The target is ClpS, the bacterial ATP-dependent Clp protease adapter protein.

Target sequence: MNEYHNSLKSKESVKDERQQKLQPPSMYQVILNNDDYTPMEFVVDVLRKFFSYDIERATQLMLDVHYQGKAVCGVYTAEVAETKAAQVNMYAKEYGHPLLCTLEKV

Starting antibody Fv, numbered sequentially along each chain: VH: DVQLKQSGPGLVQPSQSLSITCTVSGFSLTDYIIHWVRQSPGKGLEWLGVISKDGTTRYNAAFISRLTISKDNSKSQVFFKMNSLQANDTGIYYCGRNQRGRIIAYWGQGTSVTVSS VL: DIQMTQTTSSLSASLGDRVTISCRASQDVVGFLNWYQQKPDGTVKLLIYYADDLQSGVPSRFSGSGSGTDYSLTISNLEQEDIATYFCQQDWSETLTFGGGTKLEIK

A model of the two together, with the target as the first chain:
Amino acid sequence: MNEYHNSLKSKESVKDERQQKLQPPSMYQVILNNDDYTPMEFVVDVLRKFFSYDIERATQLMLDVHYQGKAVCGVYTAEVAETKAAQVNMYAKEYGHPLLCTLEKV
Amino acid sequence: DVQLKQSGPGLVQPSQSLSITCTVSGFSLTDYIIHWVRQSPGKGLEWLGVISKDGTTRYNAAFISRLTISKDNSKSQVFFKMNSLQANDTGIYYCGRNQRGRIIAYWGQGTSVTVSS
Amino acid sequence: DIQMTQTTSSLSASLGDRVTISCRASQDVVGFLNWYQQKPDGTVKLLIYYADDLQSGVPSRFSGSGSGTDYSLTISNLEQEDIATYFCQQDWSETLTFGGGTKLEIK
């Protein structure tokens, strides 16, 4: 915490704003879960499309999902993580796959 | 021990339906998925479809109009029904359990099906 | 659909031989290729999964290799029990597809 506040800059709310801004946001892991049903090609497509992985990294992460039962696709703030999971689940549903993307707080 | 036992062979007349029951033991149908594959003289091995742990099905597009796969988890049975059989549907029909992903690790003994003309 | 081609439909070899069976995919299957053995009585058994991983209980004389579109199954030191038809199968795309099979006979 700064020992001195710039009094020209603010009122007491500057410290409160700085406290709120300096508190780390809650972070969430976006997790892809294995189901043994969804085609491997589709999982790789999801990872490239929604998480911006190149083909090599997407394939490795898909193998991690396959062998470990799940894998973390990324870590984001709550709103971003929720959007990512929703996008993946909607996309999977659109193509008739049971692929499930879930969230876990860090 | 993992086992998949299929109902016996069938002689089927053209345009009739084929029904096969795959009875499983050594595992639960809530934990594994079941594939159906056939082998015919003209086309070799063909994947027909799959039923997932929760009962969702997917069919090979070539068969989707006449194929139904269902199951009864409590009886450890998977049911295969294919309608409107023709002579080129003659072959051996297999059920198979996955191991990991869509690796068909354990196969039933096969059901020989002859469609007489 | 991805076409899987086993150009050799029938192969004869002697006991103790090293035999290689080839499989070609119409597109890259990213190493997601499995090998099955079908005995004369119709019994089907998984041998190799994901190109080169040996299934539990399968003798070490079986091995797999390949990448991209080209894959191989190798049987070293051929034994009488290896009389069978061998099929490749891709596990990459939505529709699972199989090669036409290679029937192996002992001279």
């Amino acid at each position: 915490m700064n020992e001195y506040h710039n009094s020209l800059k603010s009122k007491e709310s500057v410290k409160d704003e700085r406290q709120q801004k300096l508190q780390p946001p809650s972070m969430y892991q976006v997790i892809l879960n294995n189901d043994d049903y969804t085609p491997m090609e589709f999982v790789v497509d999801v990872l490239r499309k929604f998480f911006s992985y190149d083909i090599e990294r997407a394939t490795q992460l898909m193998l991690d999902v396959h062998y470990q039962g799940k894998a973390v696709c990324g870590v984001y703030t709550a709103e971003v993580a929720e959007t990512k999971a929703a996008q993946v689940n909607m996309y999977a549903k659109e193509y008739g796959h049971p692929l499930l993307c879930t969230l876990e707080k860090v | 021990d993992v086992q998949l036992k299929q109902s016996g062979p069938g002689l089927v007349q053209p345009s009739q339906s084929l029904s096969i029951t795959c009875t499983v033991s050594g595992f639960s149908l809530t934990d594994y998925i079941i594939h159906w594959v056939r082998q015919s003289p003209g086309k070799g091995l063909e994947w027909l479809g799959v039923i997932s742990k929760d009962g969702t099905t997917r069919y090979n597009a070539a068969f989707i109009s006449r194929l139904t796969i269902s199951k009864d988890n409590s009886k450890s049975q998977v049911f295969f029904k294919m309608n409107s059989l023709q002579a080129n549907d003659t072959g051996i029909y297999y059920c198979g359990r996955n191991q990991r992903g869509r690796i068909i690790a354990y196969w039933g003994q096969g059901t020989s099906v002859t469609v007489s003309s | 659909d991805i076409q899987m081609t086993q150009t050799t439909s029938s192969l004869s070899a002697s006991l103790g031989d090293r035999v290689t069976i080839s499989c070609r995919a119409s597109q890259d299957v990213v190493g997601f290729l499995n090998w099955y053995q079908q005995k004369p009585d119709g019994t089907v058994k998984l041998l190799i999964y994901y190109a080169d991983d040996l299934q539990s209980g399968v003798p070490s004389r079986f091995s797999g290799s390949g990448s991209g579109t080209d894959y191989s199954l190798t049987i070293s030191n051929l034994e009488q029990e290896d009389i069978a038809t061998y099929f490749c199968q891709q596990d990459w795309s939505e529709t699972l597809t199989f090669g036409g099979g290679t029937k192996l006979e002992i001279k």

All structures and binding outcomes here are predicted by computer, with outcomes based on a model's assessment of the interface rather than on measurement.

## Mutant 1: heavy-chain S52V

The starting design is the first reference. Its heavy-chain S52, in CDR-H2, lies against Y37 in a target loop. With S52V, the predicted effect is neutral, and the reference stays.

Valine still touches target Y37, but heavy-chain T57 and R58 lose their backbone hydrogen bonds with that residue, and R58 loses its bond to target H97. Extra nonpolar surface may offset these losses.

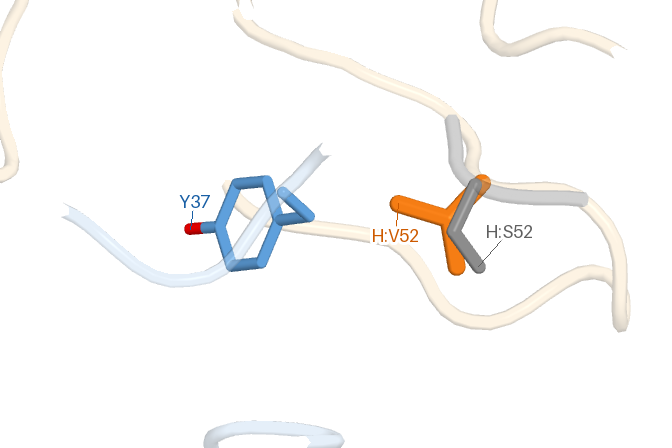
Heavy-chain S52V beside target Y37, with the old side chain in gray, the new one in orange and target residues in blue. These views use one predicted model apiece and draw its polar contacts as dashes; a bond that most other predictions lack is treated as absent in the text.

## Mutant 2: heavy-chain R100A+R102K

Both arginines belong to CDR-H3: R100 rests against target H66 and Y67, and R102 against target P39. The pair of substitutions is predicted to weaken binding greatly and is dropped.

The model cannot place this antibody with confidence. Alanine removes most of one side chain, while lysine keeps the other's charge but lacks its flat guanidinium group. Either could be responsible.

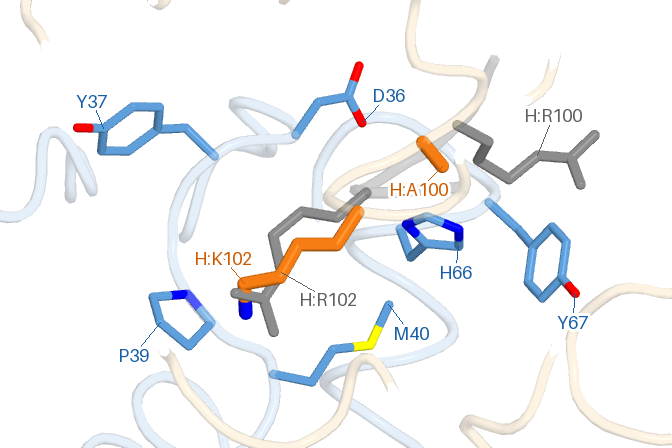
Heavy-chain R100A+R102K laid onto the reference pose, with target D36, Y37, P39, M40, H66 and Y67.

## Mutant 3: heavy-chain V50F

Heavy-chain V50 is another CDR-H2 residue touching target Y37. V50F is predicted to strengthen binding and becomes the reference.

Phenylalanine keeps that contact, and the surrounding loop shifts its hold. Heavy-chain K53 now lies against target Y37 and forms a backbone hydrogen bond with it, while heavy-chain T57 and R58 let go of it. An aromatic ring probably gives the tyrosine a broader surface than valine does.

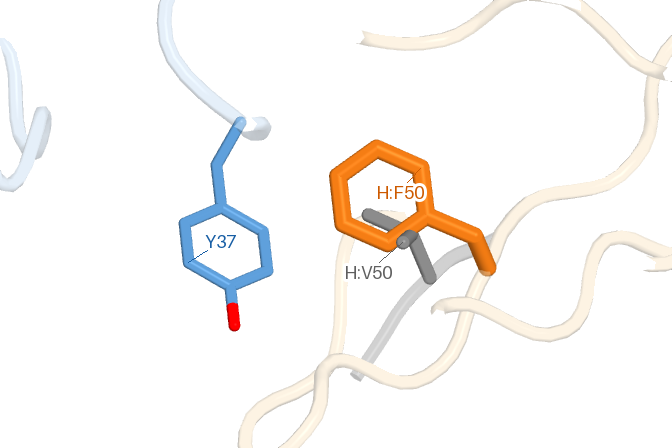
Heavy-chain V50F beside target Y37.

## Mutant 4: heavy-chain R102W

This substitution changes only heavy-chain R102, the neighbor of target P39. The modelled interaction gets much weaker, so arginine stays.

No reliable binding geometry emerges. Tryptophan often stacks well on proline, but here its rigid bulk may not fit where a flexible arginine does, or the positive charge may be needed.

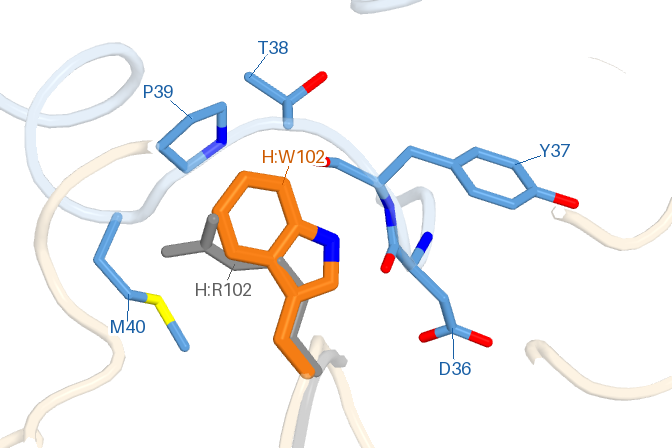
Heavy-chain R102W laid onto the reference pose, with target D36, Y37, T38, P39 and M40.

## Mutant 5: heavy-chain R100H

Heavy-chain R100 reaches H66 and Y67 in a target helix. R100H ranks lower and is set aside.

Histidine only grazes target D36 and H66 and no longer meets Y67. It is shorter than arginine and mostly uncharged, so the position appears to need reach, charge or both.

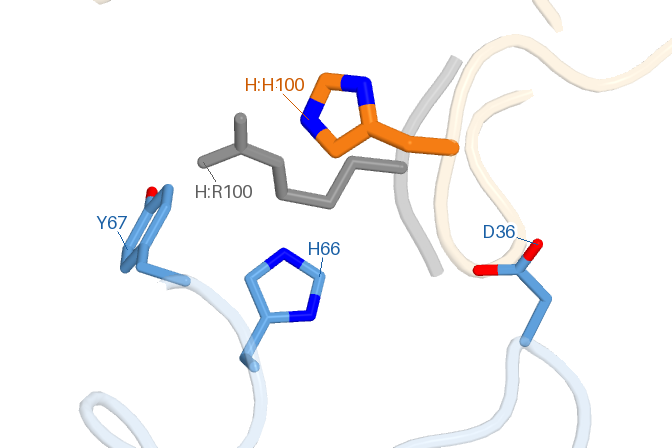
Heavy-chain R100H with target D36, H66 and Y67.

## Mutant 6: heavy-chain R102W + light-chain F32L

Heavy-chain R102 touches target P39, while light-chain F32, in CDR-L1, covers the hydrophobic target residues M40, M62 and L63. The predicted effect is strongly negative, and neither substitution is kept.

The antibody's placement is again uncertain. Leucine offers less surface than phenylalanine, but R102W already causes a large drop alone, so this mutant says little about F32L.

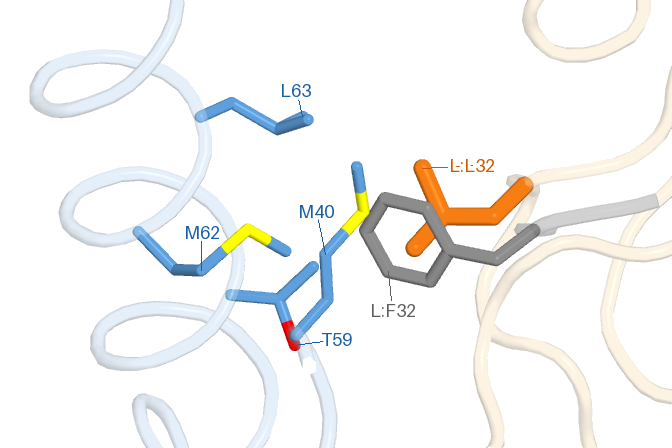
Light-chain F32L with target M40, T59, M62 and L63.

## Mutant 7: heavy-chain F50L

In the reference, heavy-chain F50 sits against target Y37. F50L is predicted to diminish binding, and phenylalanine remains.

Leucine makes no consistent contact with the target, and heavy-chain K53 stops leaning on target Y37. Hydrophobicity alone seems insufficient, which suggests that the ring's shape matters.

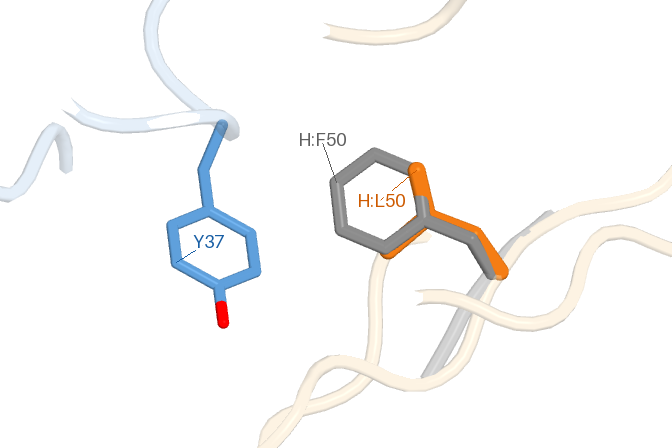
Heavy-chain F50L beside target Y37.

## Mutant 8: heavy-chain F50W

Here a larger aromatic replaces heavy-chain F50 next to target Y37. The mutant ranks lower, leaving the reference unchanged.

Tryptophan still touches the tyrosine, so the contacts do not explain the drop. With valine, leucine and tryptophan all below phenylalanine, a single ring may simply fit this space best.

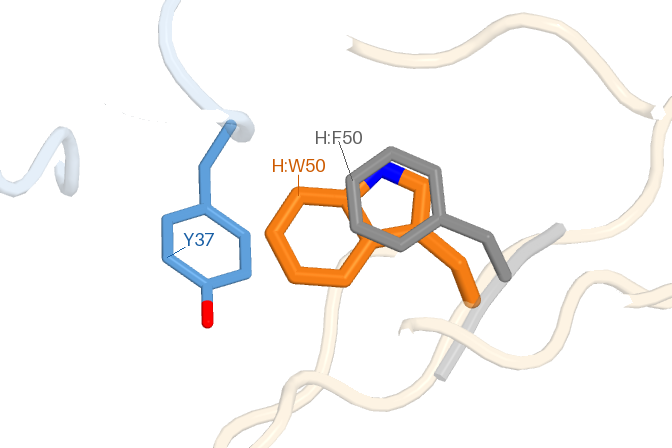
Heavy-chain F50W beside target Y37.

## Mutant 9: heavy-chain I33F+R100G

Heavy-chain I33, in CDR-H1, touches target D36 and Y37, and heavy-chain R100 touches target H66 and Y67. This combination is predicted to diminish binding sharply and is discarded.

The model finds no dependable arrangement for the complex. Phenylalanine could crowd the target loop, and glycine both removes a side chain and may loosen CDR-H3. Their effects cannot be separated.

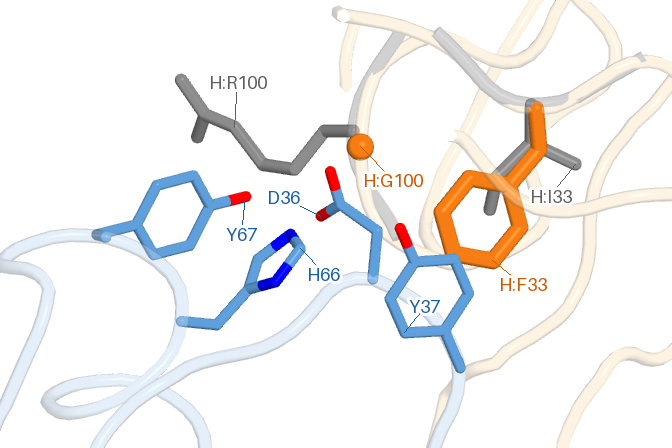
Heavy-chain I33F+R100G laid onto the reference pose, with target D36, Y37, H66 and Y67.

## Mutant 10: heavy-chain R100L + light-chain V30T

Heavy-chain R100, beside target H66 and Y67, changes together with light-chain V30, a CDR-L1 residue touching target T59. The mutant ranks far lower, and the reference holds.

Its position on the target is unresolved. Threonine resembles valine in shape but adds a hydroxyl, while leucine lacks arginine's length and charge. Every replacement of R100 so far comes with a drop, making it a suspect, though V30T may contribute.

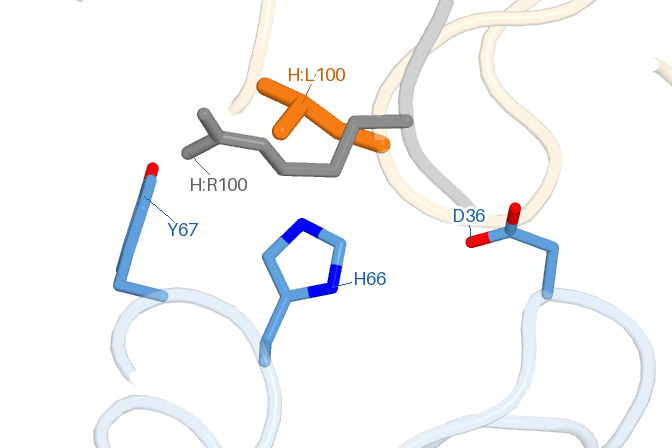
Heavy-chain R100L laid onto the reference pose, with target D36, H66 and Y67.

## Mutant 11: heavy-chain S52E + light-chain V30D

Acidic residues replace heavy-chain S52, next to target Y37, and light-chain V30, next to target T59. The modelled interaction becomes far weaker, and both substitutions are left behind.

No trustworthy docked structure results. Burying a carboxylate without a partner costs it its contact with water, and the site already carries the acidic target residues D36 and E41. Either new charge could be the problem.

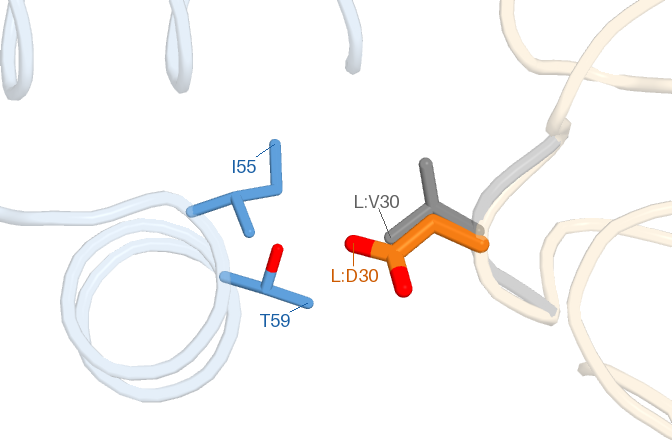
Light-chain V30D laid onto the reference pose, with target I55 and T59.

## Mutant 12: light-chain W92F+E94N

In CDR-L3, light-chain W92 lies against target M40, E41 and V44 and shares a backbone-to-backbone hydrogen bond with E41. Light-chain E94 touches target P39. The pair is predicted to boost binding and joins heavy-chain V50F in the new reference.

Light-chain F92 gives up target V44 but stays against M40 and E41, now bonding backbone to backbone with both. Light-chain N94 keeps the contact with target P39. Nearby, light-chain Q27 gains a hydrogen bond to target E41, light-chain V30 reaches target L63, and light-chain F32 reaches target H66.

The smaller ring may let the light chain settle closer, and asparagine may relieve repulsion from target E41. Neither substitution is tested alone, so the gain belongs to the pair.

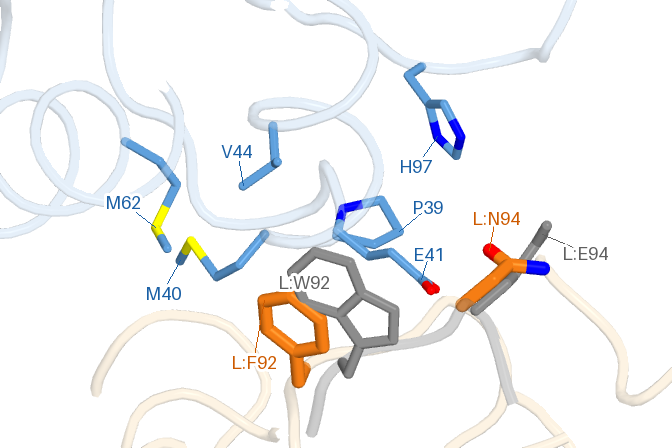
Light-chain W92F+E94N with target P39, M40, E41, V44, M62 and H97.

## Mutant 13: light-chain S93R

Light-chain S93 lies between those two positions and only brushes target P39 and E41. With S93R, the predicted effect is strongly negative, so serine stays.

Arginine forms a salt bridge with target E41, while light-chain Q27 loses its hydrogen bond to that residue. This exchange hardly explains so large a drop, though the added bulk may strain CDR-L3. A new salt bridge does not guarantee a better interface.

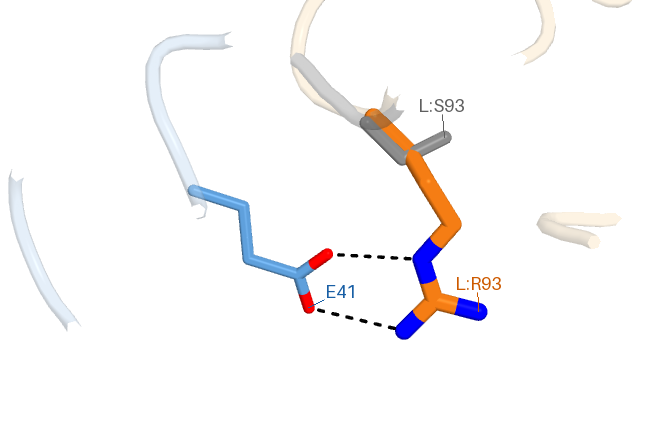
Light-chain S93R beside target E41.

## Mutant 14: heavy-chain I33L

Heavy-chain I33, which contacts target D36 and Y37, is exchanged for its isomer. I33L is predicted to weaken binding and is not carried forward.

Leucine touches only target Y37, and the salt bridge between heavy-chain K53 and target D36 disappears. Since the size is unchanged, isoleucine's branching close to the backbone probably helps position this target loop.

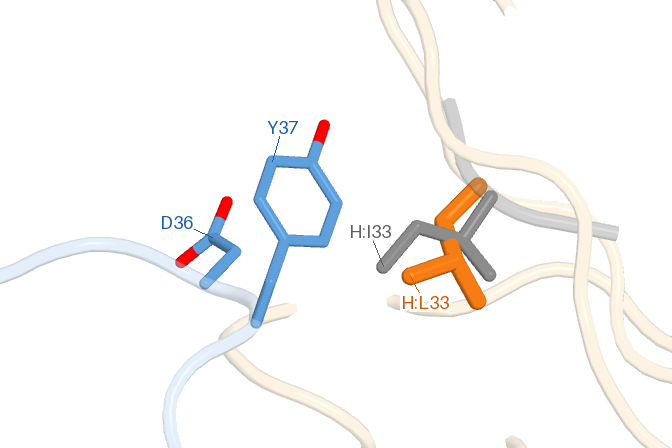
Heavy-chain I33L with target D36 and Y37.

## Mutant 15: heavy-chain I33Y

Tyrosine now takes the place of heavy-chain I33 beside target D36 and Y37. The modelled interaction gets weaker, and isoleucine is retained.

The new ring touches target Y37, but heavy-chain F50 and S52 both lose contact with it, and the salt bridge from heavy-chain K53 to target D36 breaks again. The ring seems to displace useful neighbors. Together with I33L, this points to a need for isoleucine's particular shape.

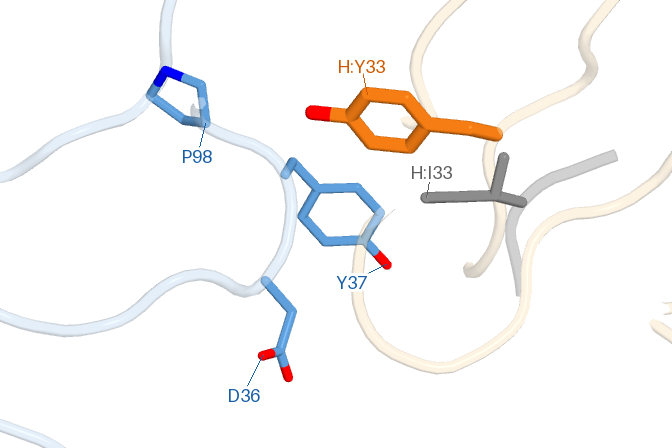
Heavy-chain I33Y with target D36, Y37 and P98.

## Mutant 16: light-chain G31I

Light-chain G31, in CDR-L1, has no side chain and no lasting contact with the target. G31I ranks higher and becomes the reference.

Isoleucine makes only glancing contact with target L63, H66 and Y67, which does not fully account for the gain. It may shield the edge of this helical surface or restrain a loop that glycine leaves flexible.

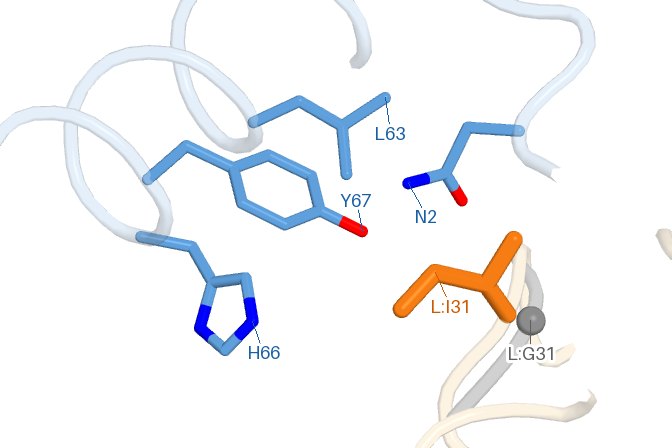
Light-chain G31I with target N2, L63, H66 and Y67.

## The resulting design

The best design overall carries heavy-chain V50F and light-chain G31I+W92F+E94N. It ranks far higher than the start, and its interface is modelled with confidence.

Final sequence: VH: DVQLKQSGPGLVQPSQSLSITCTVSGFSLTDYIIHWVRQSPGKGLEWLGFISKDGTTRYNAAFISRLTISKDNSKSQVFFKMNSLQANDTGIYYCGRNQRGRIIAYWGQGTSVTVSS VL: DIQMTQTTSSLSASLGDRVTISCRASQDVVIFLNWYQQKPDGTVKLLIYYADDLQSGVPSRFSGSGSGTDYSLTISNLEQEDIATYFCQQDFSNTLTFGGGTKLEIK

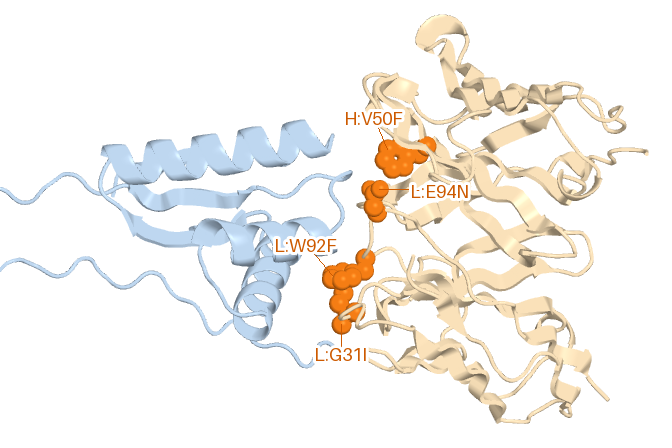
The final complex, with the target in pale blue, the antibody in pale orange and side chains that differ from the start as orange spheres.

## What ClpS asks of a binder

At target D36 and Y37, the predictions favor a closely fitted surface: heavy-chain I33 against both, with F50 and S52 beside the tyrosine. Phenylalanine is the best residue tried at heavy-chain 50, and valine is tolerated at 52 in the starting design. Heavy-chain K53 supplies a positive partner for target D36, which also has a backbone hydrogen bond with heavy-chain G101. Heavy-chain R58 bonds to target H97 and the backbone of G96.

In CDR-H3, the predictions favor keeping both arginines. Heavy-chain R102 lies against target P39, and in the final design heavy-chain R100 hydrogen-bonds to the backbone of target H66.

On the helical surface of target M40, T59, M62, L63 and H66, the favored design presents hydrophobic and aromatic side chains: light-chain V30, F32 and Y50, with I31 at the edge. Of these, only I31 is tested alone. Along target P39 to E41, the predictions favor light-chain F92 and neutral N94 as a pair, with a small S93 between them and backbone hydrogen bonds from F92 to target M40 and E41.

The predictions disfavor leucine or tyrosine at heavy-chain 33, leucine or tryptophan in place of heavy-chain F50, histidine at heavy-chain 100, tryptophan at heavy-chain 102 and arginine at light-chain 93. Acidic residues at heavy-chain 52 and light-chain 30 are also disfavored, at least in combination.